The target was a VirB8 domain-containing bacterial virulence protein from Fusobacterium, possibly represented here by a single domain. The site was a helical surface bearing lysines, tyrosines and aliphatic side chains, and the binder was a 119-residue nanobody (VHH).

Target sequence: MGKDKNQKFSWKPSKPFSGNKGDFSIDNPFYDRMLSLSKSCRNWQMAFFIMALFQAGTLSAYFYLANKTKLVPYVIEIEKEKGNFYYSGRMDQVSYVADDSIIFAMLNDFVINTHSISLDKVFTYKKIKREYSFLSSEMKNKMNSDINNLNLEEKFKNKESVDVTVTSMLKNSEDIYQMNWTEKTYRNGSLVSTERKTGNFSVIQDKVNPNDIKVNPLGLIIKDYHITNDLSK

Starting nanobody: QVQLQESGGGLVQAGGSLRLSCAASGSSIEFYNTGWYRQAPGKLRELVAAISFNGSTKYADSVKGRFTISRDNAKNTVYLQMNSLKAEDTAVYYCNAKSAFSSSSPDYWGQGTQVTVSS

Predicted complex (target, then binder):
Amino acid sequence: MGKDKNQKFSWKPSKPFSGNKGDFSIDNPFYDRMLSLSKSCRNWQMAFFIMALFQAGTLSAYFYLANKTKLVPYVIEIEKEKGNFYYSGRMDQVSYVADDSIIFAMLNDFVINTHSISLDKVFTYKKIKREYSFLSSEMKNKMNSDINNLNLEEKFKNKESVDVTVTSMLKNSEDIYQMNWTEKTYRNGSLVSTERKTGNFSVIQDKVNPNDIKVNPLGLIIKDYHITNDLSK
Amino acid sequence: QVQLQESGGGLVQAGGSLRLSCAASGSSIEFYNTGWYRQAPGKLRELVAAISFNGSTKYADSVKGRFTISRDNAKNTVYLQMNSLKAEDTAVYYCNAKSAFSSSSPDYWGQGTQVTVSS
């Protein structure tokens, strides 16, 4: 109140012949600035509330999506800091359906691990043994026969190794996967032969075997396979 | 080459228990199909229990539910836990191993351990 209290503040302007009616003074800069400031404060308040509502809406949508649509993307949490696997409490709540890319990755590893031969006997045996977790009982018997026919002990004696390169992978039908690979046999570091092979694999996803959880956490099972030599090239 | 040495045999009363051990040396038993056979006097050697290199087990019908085969790869040893023993279980028990990765590899046998079940 920097105004004189004795002054009768009425709509009698201090400039009675030049002022606007019903205004302090419509051409008065103070009125325009006051109205402008009031609008700016109101606009700023509205902008703040709108931003706050938008922010609250985005946070709510974010938490809603994070909570409702968050699939647990894993069957096993694998931690190998001390050479042990352990299972999180999420395992009993997760159903994960393997897609084709996961099946191709498993078959890629299967082909490489079962057909490559290292000069290290123990390493070769371990990687082959590991892949039995992906075989049905019937296919385990077939693989036993196939491995026995390789005469691995003779190859170790002769210092032969086999390097496997997967050249292509494709899906032929709903459950049938085709793998093509090249096997290069070396003796004493020199290339001795090259073979091209084609394998057709029937793959299903079955119930996870607790004894195989470290190797086959998704329960992927080869129900049938057939491997042929390609005579081309 | 693997050498097999059985132990843990002896005399036990019917209904008792024994655990046979087959200690392997020279090679890791991990890559072998292993098993226990028994031979009673005047009878043929018969399979009692087997454990494959991948951990699958198989039992003769006469011992199923009473005997348990197991393997400890760290100790390189195969075990046969025999419970609820009967007089008909009296035999010499042999440990057997055959390489899982070579068809040309011979079977390897231990010397045997006597198990006698008294009534």

Numbering is sequential along each chain, without an antibody scheme. All structures and outcomes are computed predictions, untested by experiment.

Initially, binder E30 formed a salt bridge with target K129, and binder F31, F53, F101 and S103 also touched the site. Each variant was compared with the parent sequence, the best design up to that point. Replaced residues always belong to the binder.

## Variant 1: F101->V

F101->V, in CDR3, was predicted to weaken binding. The phenylalanine had rested against target Y125, I128 and I147, whereas the variant could not be placed reliably. Valine was probably too short to fill this hydrophobic patch.

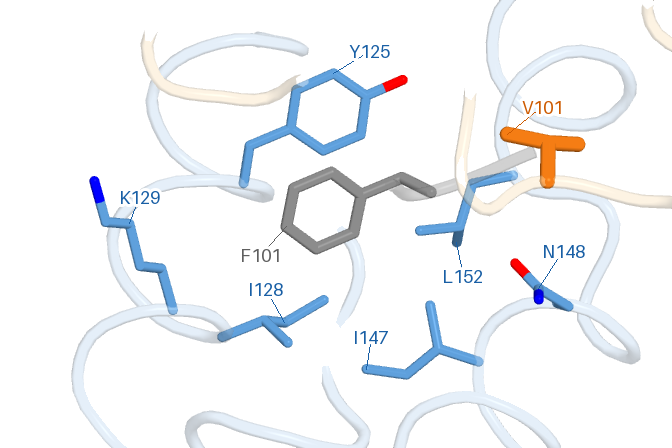
F101->V laid onto the parent's pose near target Y125, I128 and I147, with the old side chain gray, the new one orange and target residues blue. Throughout, dashed lines are the polar contacts of just the one model drawn; the description keeps to bonds found in a majority of the models.

## Variant 2: N54->V

With N54->V in CDR2, predicted affinity was much higher. Asparagine had only grazed target K129, Y132 and K140, while valine settled against Y132. A compact nonpolar group plausibly suited the aromatic ring better than an amide. This variant became the parent sequence.

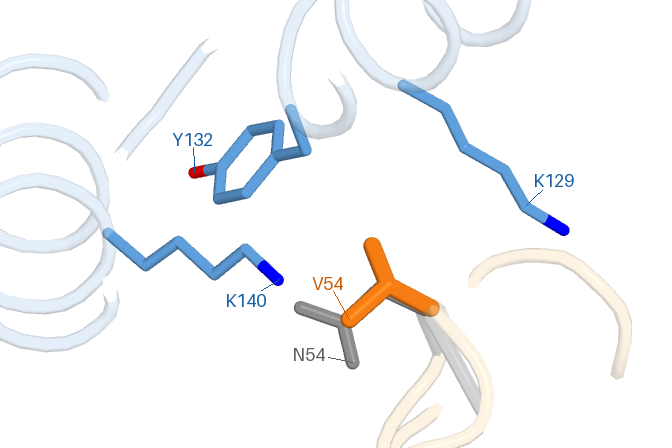
N54->V beside target K129, Y132 and K140.

## Variant 3: F31->H, F53->L, F101->I

Combining F31->H, F53->L and F101->I, one in each CDR, had a strongly negative predicted effect. In the parent, F31 met target V122, Y125 and K126, F53 met K129 and Y132, and F101 covered its hydrophobic patch. No dependable binding mode emerged, perhaps because so much nonpolar surface was lost, but no single replacement could be blamed.

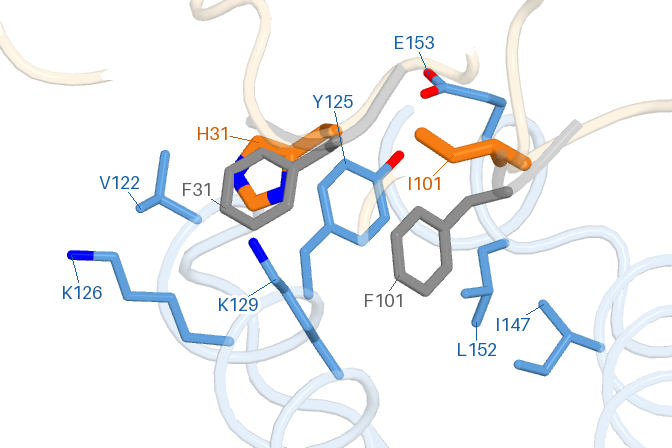
F101->I and F31->H laid onto the parent's pose, with target residues including V122, Y125 and I147.

## Variant 4: F31->I

The CDR1 variant F31->I was predicted to bind much more weakly. Isoleucine kept target V122 and Y125 but lost K126, which binder E30 now touched, and binder S103 left target N148. A branched side chain apparently could not reproduce the broad, flat face of the ring.

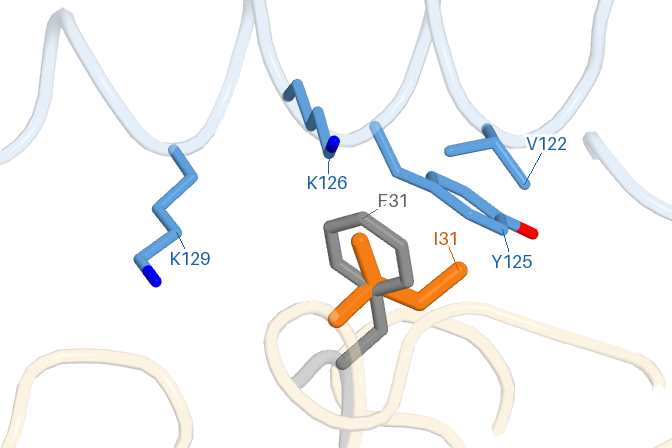
F31->I among target V122, Y125, K126 and K129.

## Variant 5: E30->W

Predicted affinity was far lower after E30->W in CDR1. The replacement removed the carboxylate that paired with target K129, and the modelled placement became uncertain. Lost charge and the bulk of the indole may both have contributed.

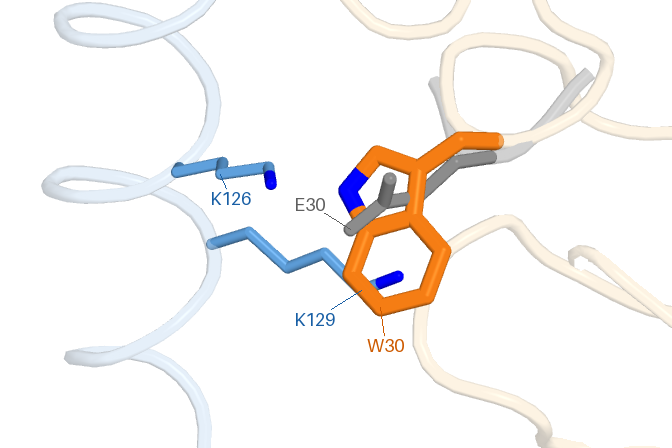
E30->W laid onto the parent's pose near target K126 and K129.

## Variant 6: F31->L

For F31->L, the predicted effect was strongly negative. Leucine retained target Y125 and K126 but not V122. Elsewhere, binder E30 gained K126, F101 shifted from I128 to K129, and S103 exchanged packing for a hydrogen bond with N148. Together with the isoleucine result, this suggested that hydrophobicity alone was insufficient at position 31.

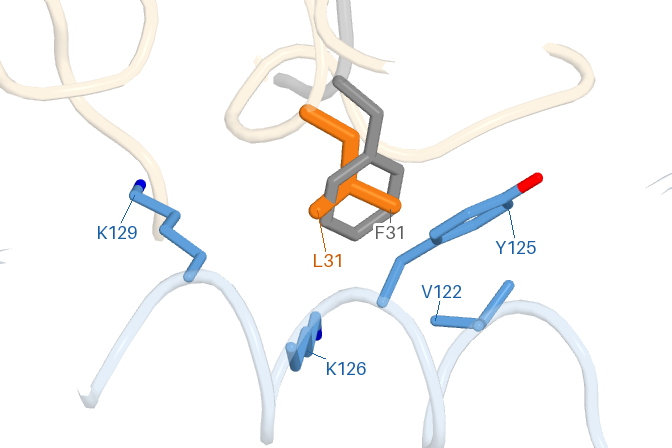
F31->L among target V122, Y125, K126 and K129.

## Variant 7: T34->N

T34->N, in CDR1, left predicted affinity essentially unchanged. Neither polar side chain engaged the target consistently. Binder F31 gained contact with target K129 without evident benefit, and the replacement was not kept.

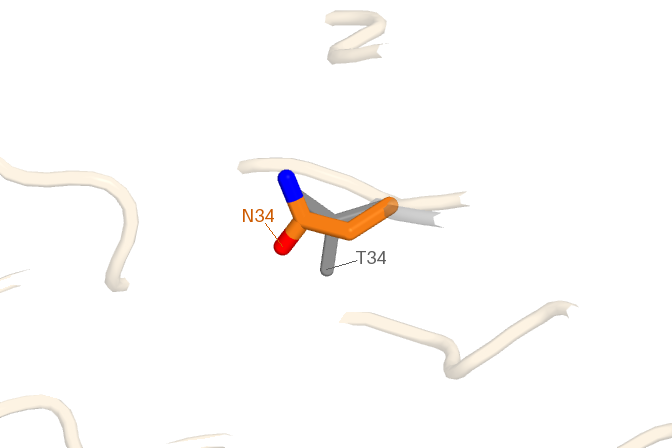
T34->N, with no target residue close enough to draw.

## Variant 8: F53->Y

Adding a hydroxyl through F53->Y in CDR2 gave a variant predicted to bind far more weakly. F53 had lain against target K129 and Y132, with a backbone hydrogen bond to K129. The variant could not be positioned with confidence, so the cause was unclear, although the hydroxyl may have lacked room or a polar partner.

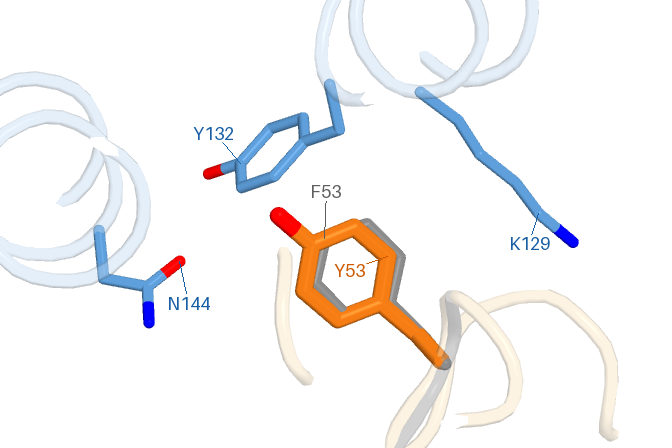
F53->Y laid onto the parent's pose near target K129, Y132 and N144.

## Variant 9: V54->F

Enlarging position 54 with V54->F lowered predicted affinity. Phenylalanine preserved the contact with target Y132 and also reached K140, so the contacts alone did not explain the loss. Valine's advantage over both asparagine and phenylalanine suggested a preference for a small hydrophobic side chain.

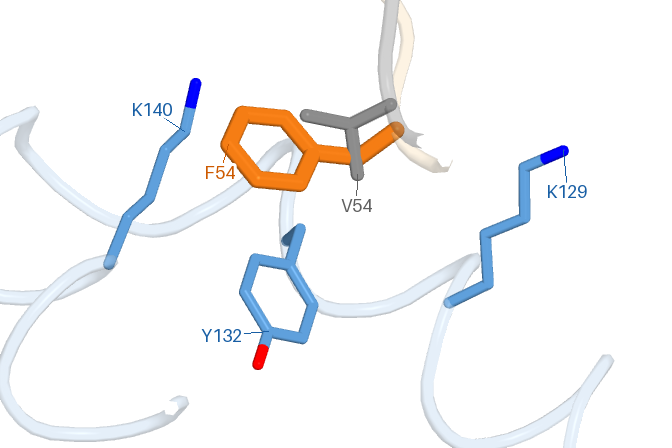
V54->F beside target K129, Y132 and K140.

## Variant 10: S56->D

The CDR2 variant S56->D was predicted to bind much more tightly. Serine had made no lasting contact, whereas aspartate formed a salt bridge with target K140; binder F31 also gained K129. Pairing the lysine's positive charge was the likeliest source of the gain. This variant became the parent sequence.

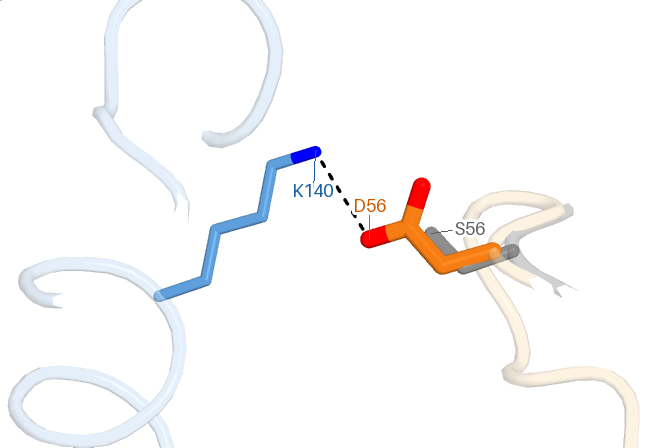
S56->D with target K140.

## Variant 11: F31->Q, D56->Q, S103->L

Together, F31->Q, D56->Q and S103->L (in CDR3) made predicted affinity much lower. They removed the ring at position 31, the charge paired with target K140, and the serine beside target N148. No trustworthy arrangement was obtained. The loss was consistent with earlier results at positions 31 and 56, but could not be apportioned.

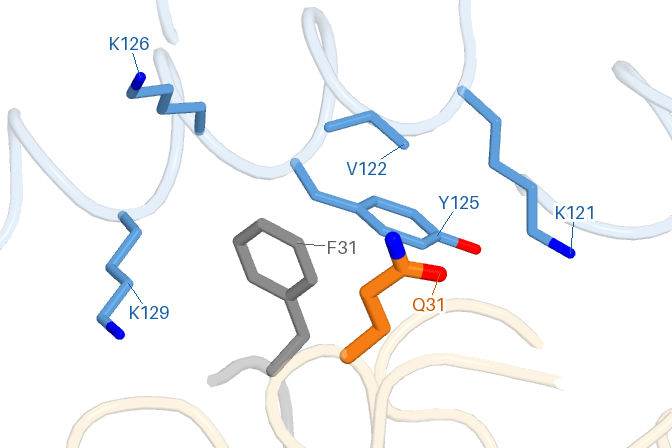
F31->Q with target K121, V122, Y125, K126 and K129.

## Variant 12: T34->V, S99->H, S103->P

The joint predicted effect of T34->V, S99->H and S103->P was positive. Position 34 still stood clear of the target. In CDR3, histidine met target Y125, which serine had not engaged, and proline maintained the contact with N148. Added ring contact or a stiffer loop could have helped, but neither was isolated. All three replacements entered the parent sequence.

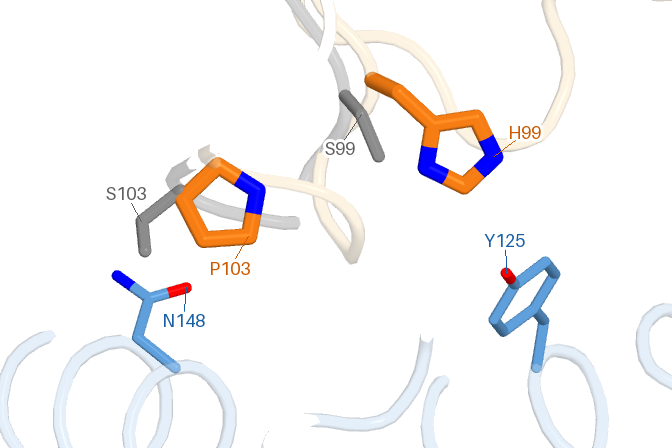
S103->P and S99->H with target Y125 and N148.

## Variant 13: E30->S

The E30->S variant was predicted to bind more weakly. The salt bridge with target K129 gave way to a backbone hydrogen bond, which was presumably a poor substitute for charge pairing.

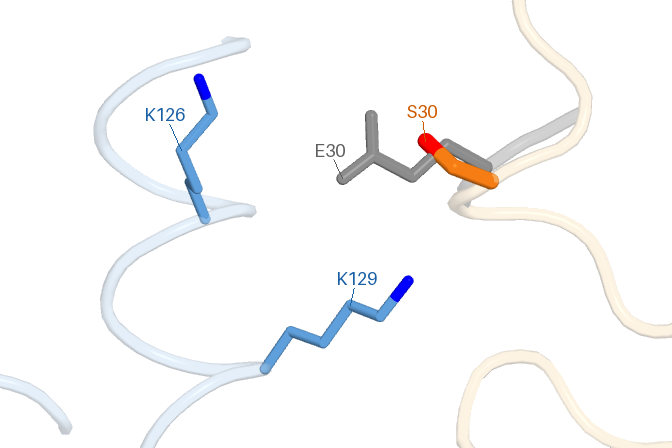
E30->S near target K126 and K129.

## Variant 14: E30->P

With E30->P, predicted affinity was lower. Proline likewise offered target K129 only a backbone hydrogen bond. Similar outcomes from such different side chains pointed to the missing carboxylate.

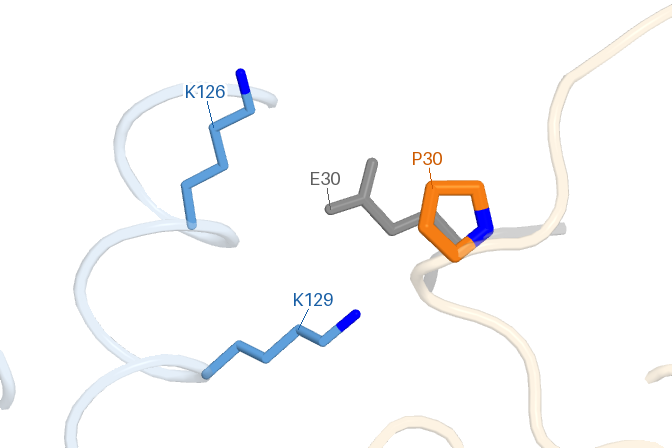
E30->P near target K126 and K129.

## Variant 15: E30->Y

E30->Y had a negative predicted effect. Tyrosine lay against target K129 and formed a backbone hydrogen bond with it, and binder V54 also reached that lysine. The extra packing apparently did not compensate for the lost salt bridge.

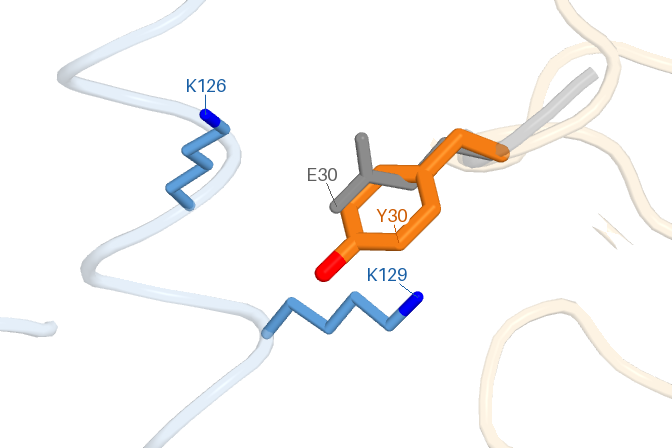
E30->Y near target K126 and K129.

## Variant 16: S104->N

The predicted effect of S104->N, in CDR3, was neutral. Neither residue held a persistent contact with the target, which probably explained the indifference. The parent sequence was retained.

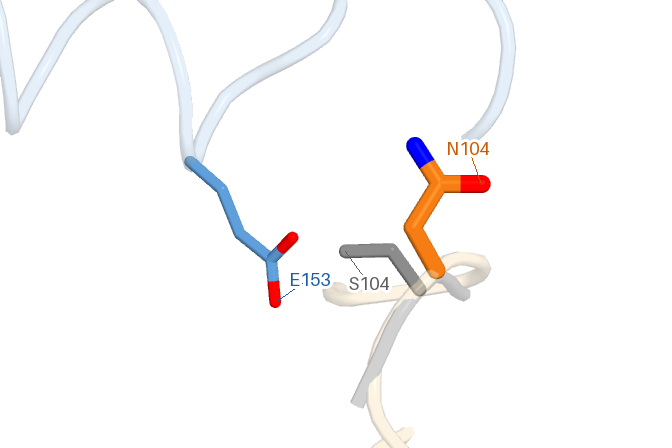
S104->N near target E153.

## Final design and target preferences

The best design was variant 12, carrying T34->V, N54->V, S56->D, S99->H and S103->P. It was predicted to bind much more tightly than the starting nanobody, with a confidently modelled interface in which binder F101 also touched target L152 and binder S102 touched E153.

Final nanobody: QVQLQESGGGLVQAGGSLRLSCAASGSSIEFYNVGWYRQAPGKLRELVAAISFVGDTKYADSVKGRFTISRDNAKNTVYLQMNSLKAEDTAVYYCNAKHAFSPSSPDYWGQGTQVTVSS

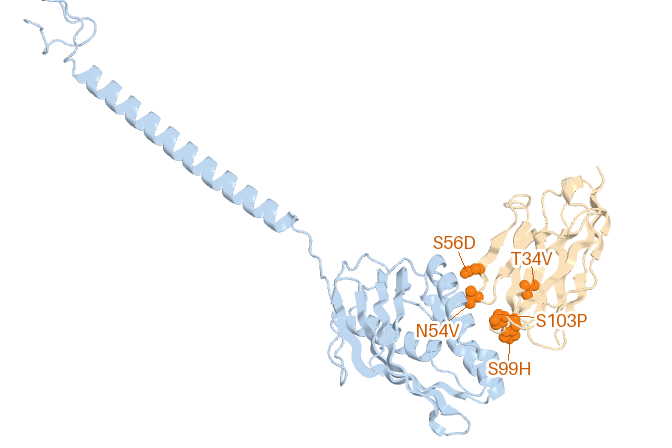
The whole final complex, with the target pale blue, the binder pale orange and side chains differing from the start as orange spheres.

The predictions favored a nonpolar, largely aromatic interface supported by acidic side chains. Phenylalanine was preferred at binder position 31 against target V122, Y125, K126 and K129, at 53 against K129 and Y132, and at 101 against Y125, I128, I147 and L152. Binder E30 and D56 supplied negative charges for target K129 and K140, and a compact valine at 54 suited target Y132. Binder V34, H99 and P103 were supported only as a group.

The predictions argued against aliphatic substitutes at binder positions 31 and 101, a hydroxyl on the ring at 53, asparagine or phenylalanine at 54, and uncharged residues at 30 or 56. Polar exchanges at 34 and 104, which lacked stable target contacts, offered no predicted benefit.